A proline set within a helix is the most distinctive residue of this site on YciE, a ferritin-like metal-binding protein from Neolewinella. Small nonpolar residues lie beside it, with a glutamate and several lysines around them. All structures and binding outcomes here come from computational predictions of the interface, not from measurements.

Target sequence: MKNLQGLLEHQLRDLYSAEGQYAEILPKMVAAASDSKLKAMFTDHLKQTKSQQDRVRQLLEDIDVKPGGVKCEAMAGLIKECQGMIDEDTTAAVKDAGLIAEAQRCEHYEISGYGTATKYAMTLGHDDMVEVLDAILDEESRFDEELNDLAIQEINQKAV

Starting minibinder, 64 residues: SNYIADIIIKIIDIIIDIIEELEEEIEEADDDEDEEEKEELEEEIDILQDILIELAELLIELSN

Modelled complex:
Amino acid sequence: MKNLQGLLEHQLRDLYSAEGQYAEILPKMVAAASDSKLKAMFTDHLKQTKSQQDRVRQLLEDIDVKPGGVKCEAMAGLIKECQGMIDEDTTAAVKDAGLIAEAQRCEHYEISGYGTATKYAMTLGHDDMVEVLDAILDEESRFDEELNDLAIQEINQKAV
Amino acid sequence: SNYIADIIIKIIDIIIDIIEELEEEIEEADDDEDEEEKEELEEEIDILQDILIELAELLIELSN
Repeated sequence: MKNLQGLLEHQLRDLYSAEGQYAEILPKMVAAASDSKLKAMFTDHLKQTKSQQDRVRQLLEDIDVKPGGVKCEAMAGLIKECQGMIDEDTTAAVKDAGLIAEAQRCEHYEISGYGTATKYAMTLGHDDMVEVLDAILDEESRFDEELNDLAIQEINQKAV
Repeated sequence: SNYIADIIIKIIDIIIDIIEELEEEIEEADDDEDEEEKEELEEEIDILQDILIELAELLIELSN
């Protein structure tokens, strides 16, 4: 990479891969969760994740960059830990708490990635791209907040 | 365990395996710069992801 534009393109391709991987594990997280609110949150976020990947694809196409060809290794590691939590022999309450923890780690990775891509797009003057990336970042931040609230208010206490 | 829910989880696993195979084919199409094949494969993944959403929603209904 020779400039910030190239770095932005790499970040978007990395995020495209990350969203695809997350979309693959979320149905398994729905199945593993016991709390009905948590199941609904994961299912709603699966829809958001698919929409987010589509929007990232469109951003890449708008700048003539191929969406594929990059594997996000960080998300692959996080997805592996999600699977580990799914497979762990625990009570239902402990499983739910653990699934929230794994999901929040994925969210914070994405919050960092989208925040970084947004700043690059701002510096480069890609105003329409900034608007799209800010919307996605807001969605990820809200989901993280909702997971945090559910954990604190309901889920973690059941696992004591 | 719900018998129907167990079947749905197995179907989810099968669909995810298919998506992973399609993603490998996309990487090959990207290496070959075959944009038409890439688009076709991406459309197939999109359909499968819609099915995953439907199955997740069904799992919620079965747990109620």

The binder has two helices. Ile12 on the first and Leu52 on the second both meet that proline, the target's Pro27. Each candidate is built on the best design so far, called the reference, and compared with it. Replacements are always in the binder.

The first candidate carries Ile60Val, and computed binding goes up. Near the end of the second helix, valine rests against the target's Lys39 and Thr43 just as isoleucine does. The shorter side chain may fit more comfortably, and a distant like-charge pairing of binder Glu42 with target Glu61 disappears, but the contacts leave the cause unclear. Val60 joins the reference.

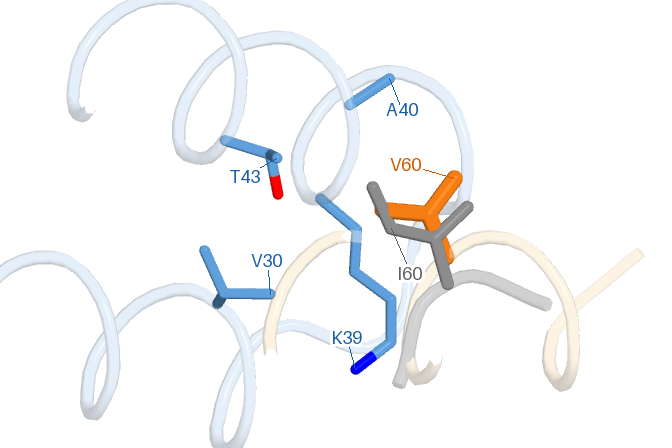
Ile60Val near target Lys39 and Thr43, with the old side chain gray, the new one orange and target residues blue. Throughout, dashed lines are the polar contacts of just the one model drawn; the text counts only contacts that most of the models share.

With Leu59Glu, predicted binding is much weaker. Leucine covers the target's Val30 and Ala31, whereas glutamate leaves them for a salt bridge with target Lys39, which loses its contact with binder Ser63. An ion pair is apparently a poor trade for covering this nonpolar patch, so Leu59 stays.

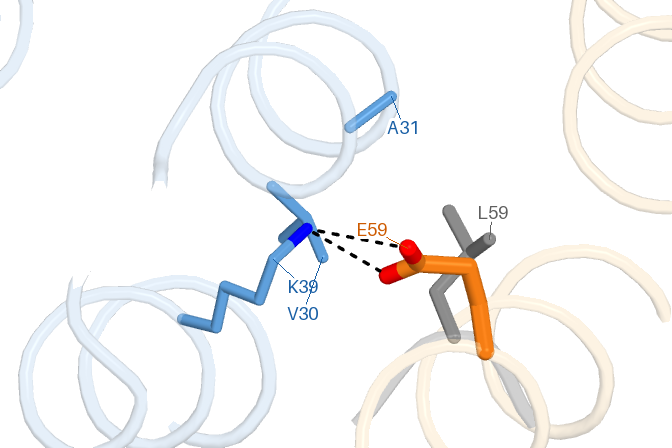
Leu59Glu with target Val30, Ala31 and Lys39.

Combining Glu23Lys, Glu35Thr, Leu52Arg and Glu57Val sends computed binding sharply down. The binder can no longer be placed reliably, so its new contacts are unknown. In the reference, Leu52 meets target Pro27 and Glu57 pairs with target Lys47. Putting a charge at the first position and removing it from the second could both hurt, but no replacement can be singled out.

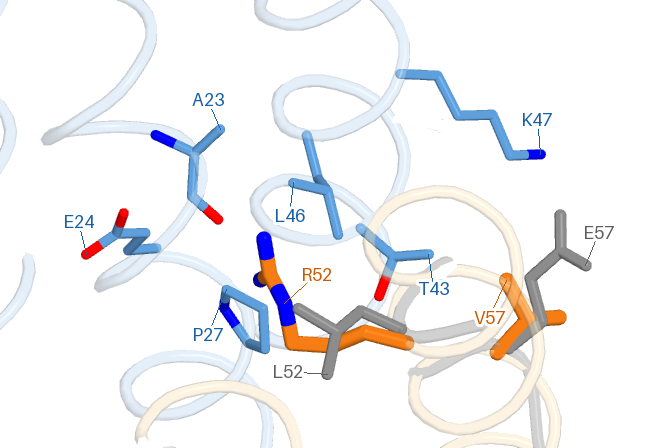
Leu52Arg and Glu57Val, laid onto the reference pose, near target Pro27 and Lys47.

Ile53Leu is predicted to weaken binding. From the second helix, isoleucine reaches the target's Leu46, Lys47 and Lys50, while leucine loses Lys50. The two are the same size, so the branching of isoleucine probably fits better against the long hydrocarbon stems of these lysines.

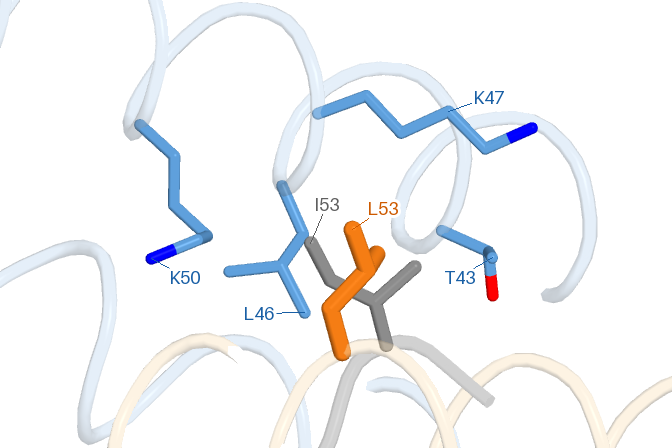
Ile53Leu among target Leu46, Lys47 and Lys50.

For Asp46Thr, computed binding goes down. The binder's aspartate forms a salt bridge with target Lys50, and the neutral threonine only grazes it. Losing that polar interaction with nothing in return is the likely cost.

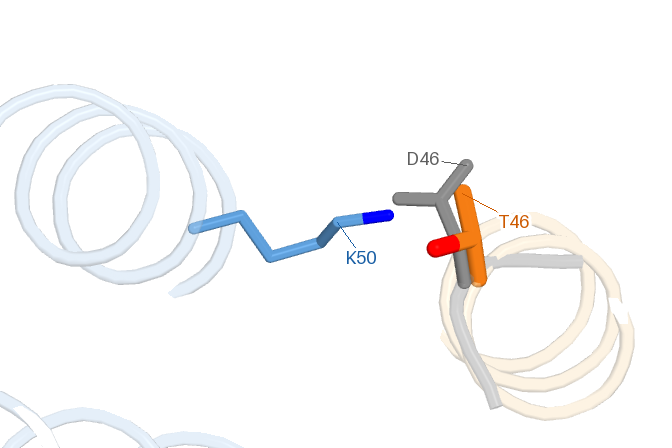
Asp46Thr beside target Lys50.

Glu23Ser, Leu52Thr, Glu57Lys and Val60Leu together make predicted binding far weaker, with no dependable model of the complex. Threonine offers less nonpolar surface where Leu52 meets target Pro27, and Lys57 would face a like charge in target Lys47. Both are plausible causes, though neither is tested alone.

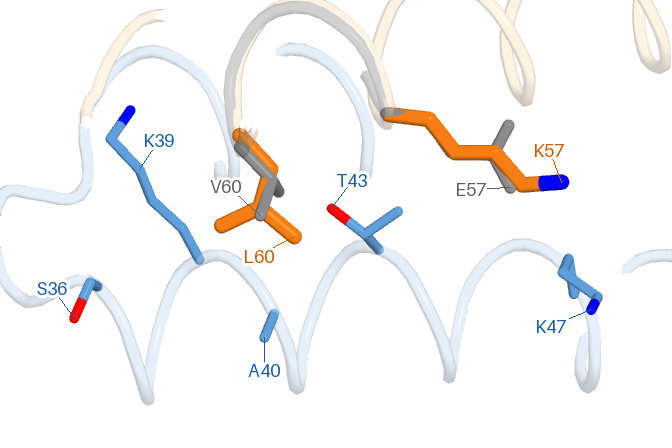
Val60Leu and Glu57Lys near target Lys39, Thr43 and Lys47.

Glu20Ser leaves computed binding essentially unchanged. This first-helix glutamate lies near the target's Glu24, and serine removes the like charge while making only slight contact. Any repulsion seems to cost little, and the reference keeps Glu20.

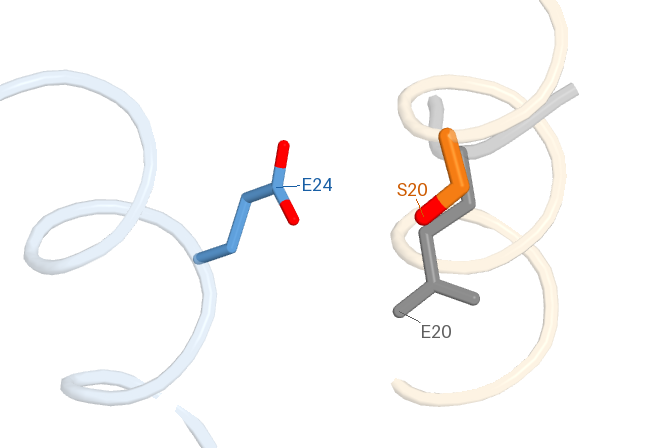
Glu20Ser beside target Glu24.

Ala56Asp is predicted to weaken binding. The second-helix alanine sits against target Val30, and aspartate extends to Pro27 and Thr43 as well. The wider contact probably fails to repay the cost of stripping water from a carboxylate in a largely nonpolar spot.

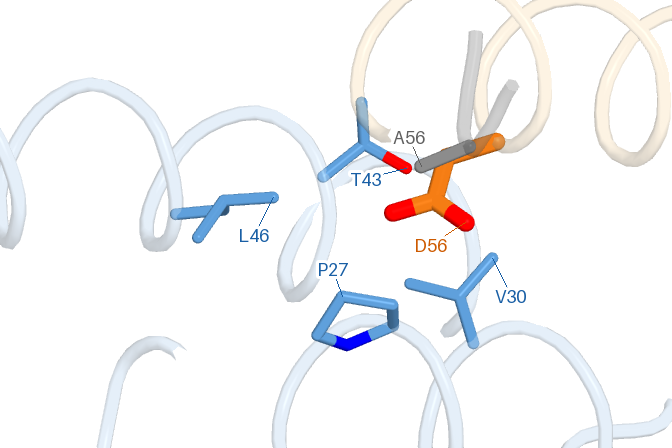
Ala56Asp among target Pro27, Val30 and Thr43.

With Asp30Gln, Ala56Leu, Leu59Met and Val60Asp, computed binding goes down. Leu56 reaches the target's Val30 and Thr43, but Met59 and Asp60 hold no stable contact, and Gln30 only brushes target Gly69. The binder shifts, pulling its Ile9, Ile12 and Ile19 off target Ala31, Pro27 and Glu24. A new salt bridge from binder Glu20 to target Lys28 apparently cannot compensate, and the reference still carries only Ile60Val.

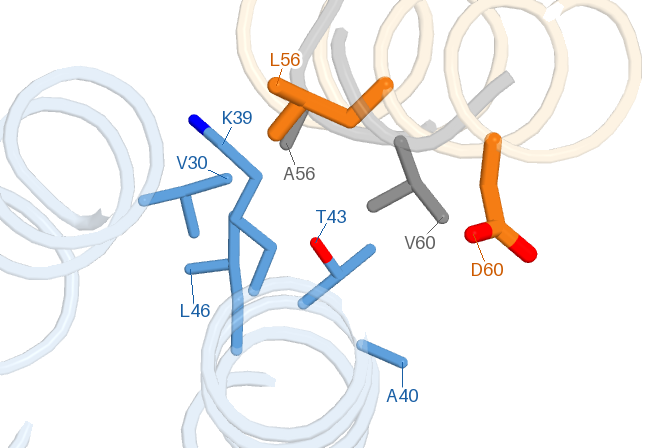
Ala56Leu and Val60Asp near target Val30, Lys39 and Thr43.

The first-helix set Asp13Gln, Ile16Met, Ile19Leu and Asp30Ala is predicted to weaken binding greatly. In the reference, Ile16 and Ile19 lie against the target's Lys28 and Glu24, with Asp13 just reaching Lys28 and Asp30 against Gly69. Disturbing this face may unseat the helix, but the candidate's placement is too uncertain to show how.

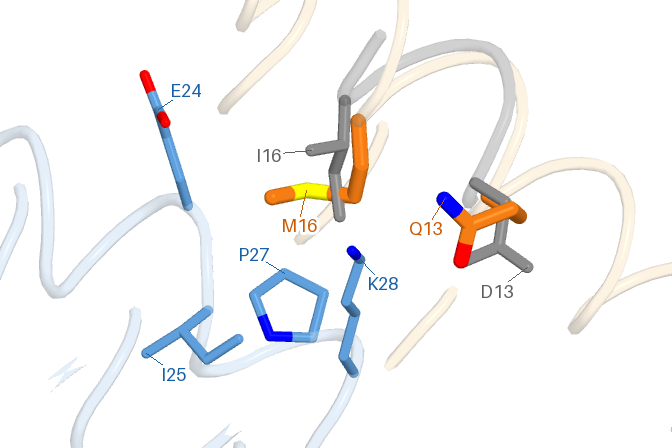
Ile16Met and Asp13Gln near target Glu24, Pro27 and Lys28.

Gln49His makes predicted binding much stronger. Glutamine, in the middle of the second helix, simply leans on target Lys50. Histidine fits against the target's Gly20, Glu24 and Lys50 and hydrogen bonds to the last two. Its ring can both donate and accept hydrogen bonds, which probably suits a gap between an acid and a base, with the glycine leaving room. Elsewhere, binder Lys38 gains backbone hydrogen bonds to target Lys66 and Gly68, while binder Leu59 slips off target Val30. His49 enters the reference.

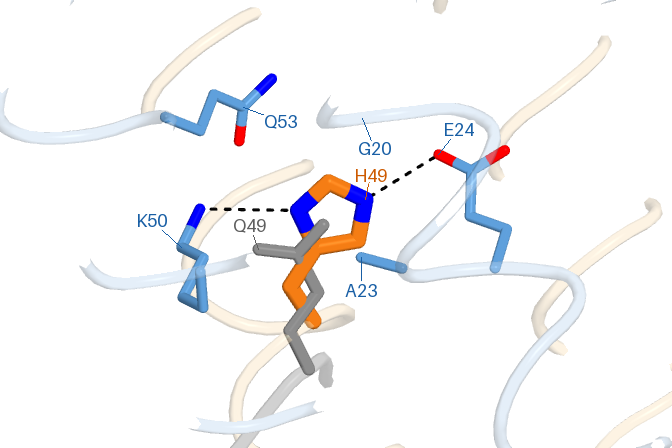
Gln49His among target Gly20, Glu24 and Lys50.

Adding Ile16Leu, Glu23Lys, Glu42Leu and Ser63Ala is predicted to strengthen binding. Lys23 turns a like-charge pairing with target Glu24 into a salt bridge, and Leu16 touches Glu24 as well as Lys28. Leu42 gives up a hydrogen bond to target Tyr16, while Ala63 keeps the contact with target Lys39. The charge reversal is an appealing explanation, but it is not isolated, and it also appears in an earlier candidate that fares badly. All four replacements are carried forward.

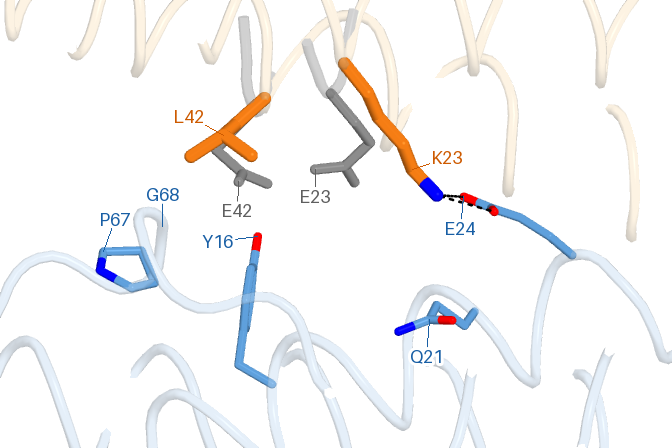
Glu42Leu and Glu23Lys with target Tyr16, Glu24, Pro67 and Gly68.

With Ile12Tyr, Asp13Ile, Glu39Leu and Val60Ala, computed binding goes down steeply, and no trustworthy arrangement emerges. The set removes the acids that pair with target Lys28 and Lys66, puts a bulky ring at the position facing Pro27, and shortens the side chain facing Lys39 and Thr43. Any of these could contribute.

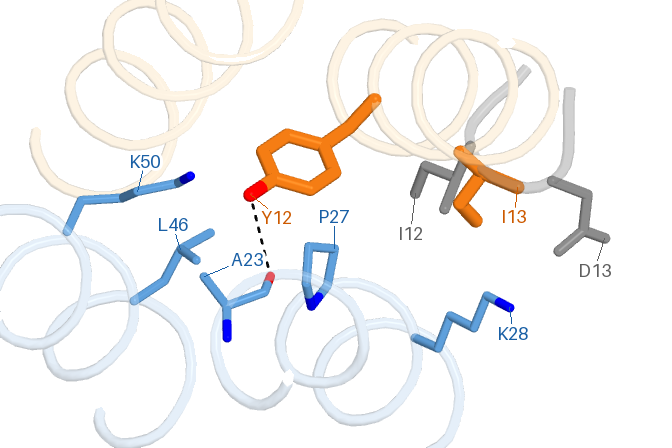
Ile12Tyr and Asp13Ile near target Pro27 and Lys28.

Asp31Glu makes no appreciable difference to predicted binding. Neither acid engages the target steadily from this end of the first helix, and Asp31 stays.

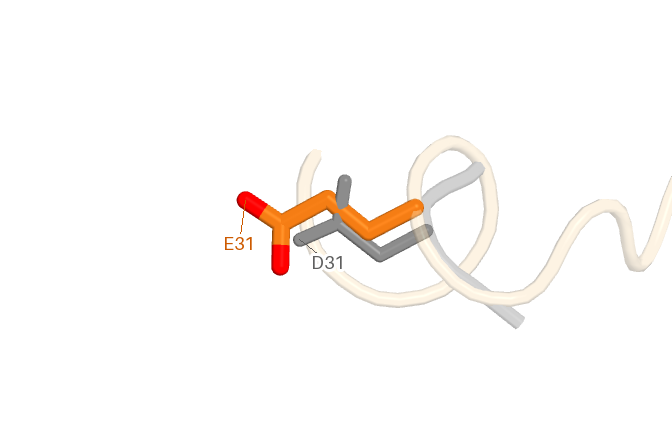
Asp31Glu, with no target residue close enough to draw.

For Leu16Asn, Leu52Pro, Ala56Leu and Ala63Val, predicted binding is far weaker. Asn16 trades packing against target Glu24 and Lys28 for a hydrogen bond to the Glu24 backbone. Pro52 and Leu56 both touch target Pro27, but Val63 loses Lys39. Binder Ile53 also parts from target Lys47, and binder Leu59 from Val30 and Ala31. A helix-distorting proline or extra bulk at position 56 could be lifting this stretch away.

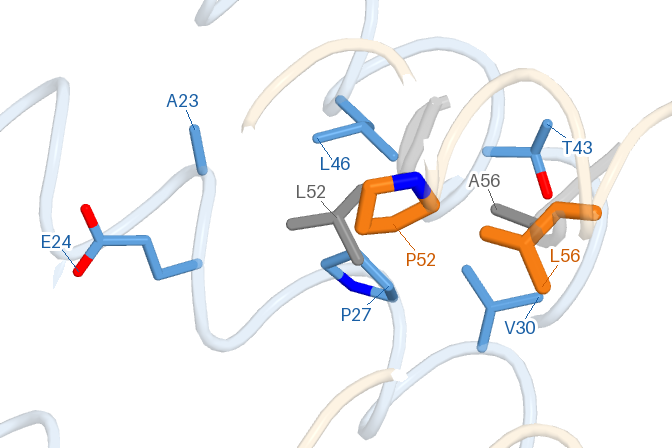
Ala56Leu and Leu52Pro near target Pro27 and Val30.

After Asp46Ser, computed binding holds about level, and the reference keeps Asp46. Serine replaces the salt bridge to target Lys50 with a hydrogen bond. Binder Asp50 picks up a salt bridge to that lysine, although His49 loses its hydrogen bond to it. These substitute interactions may explain why serine is tolerated and threonine is not, though the two are tried on different references.

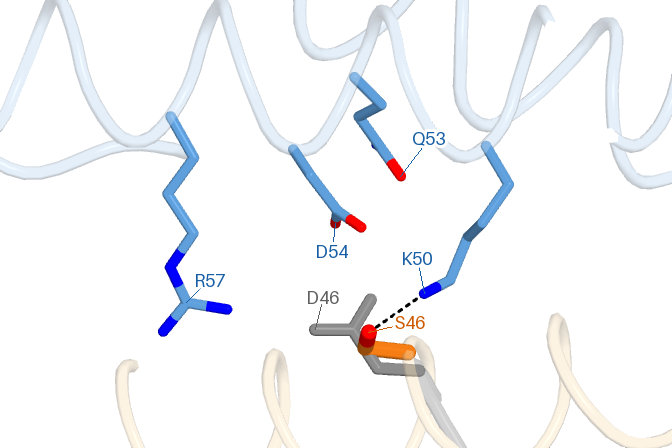
Asp46Ser with target Lys50, Gln53, Asp54 and Arg57.

The best design overall carries Ile16Leu, Glu23Lys, Glu42Leu, Gln49His, Ile60Val and Ser63Ala, and its predicted binding is much stronger than that of the start.

Final sequence: SNYIADIIIKIIDIILDIIEELKEEIEEADDDEDEEEKEELLEEIDILHDILIELAELLVELAN

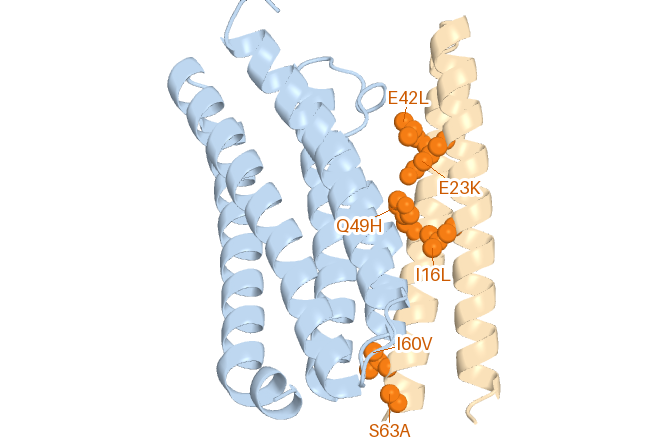
The final complex, with the target pale blue, the binder pale orange and side chains that differ from the start as orange spheres.

Against this target, the predictions most clearly favor histidine at binder position 49, bridging target Glu24 and Lys50. They also favor a closely fitted nonpolar face on the second helix: isoleucine at 53, alanine at 56, leucine at 59 over target Val30 and Ala31, and valine at 60. Position 46 appears to need a polar partner for target Lys50. With support only from combined replacements, they favor aliphatic residues at 12 and 52 around target Pro27 and at 16 and 19 alongside, lysine at 23 opposite target Glu24, and acids at 13, 39 and 57 facing target lysines. They argue against acids at 56 or 59, leucine at 53, threonine at 46 and, less certainly, proline at 52 or a bulky side chain at 56.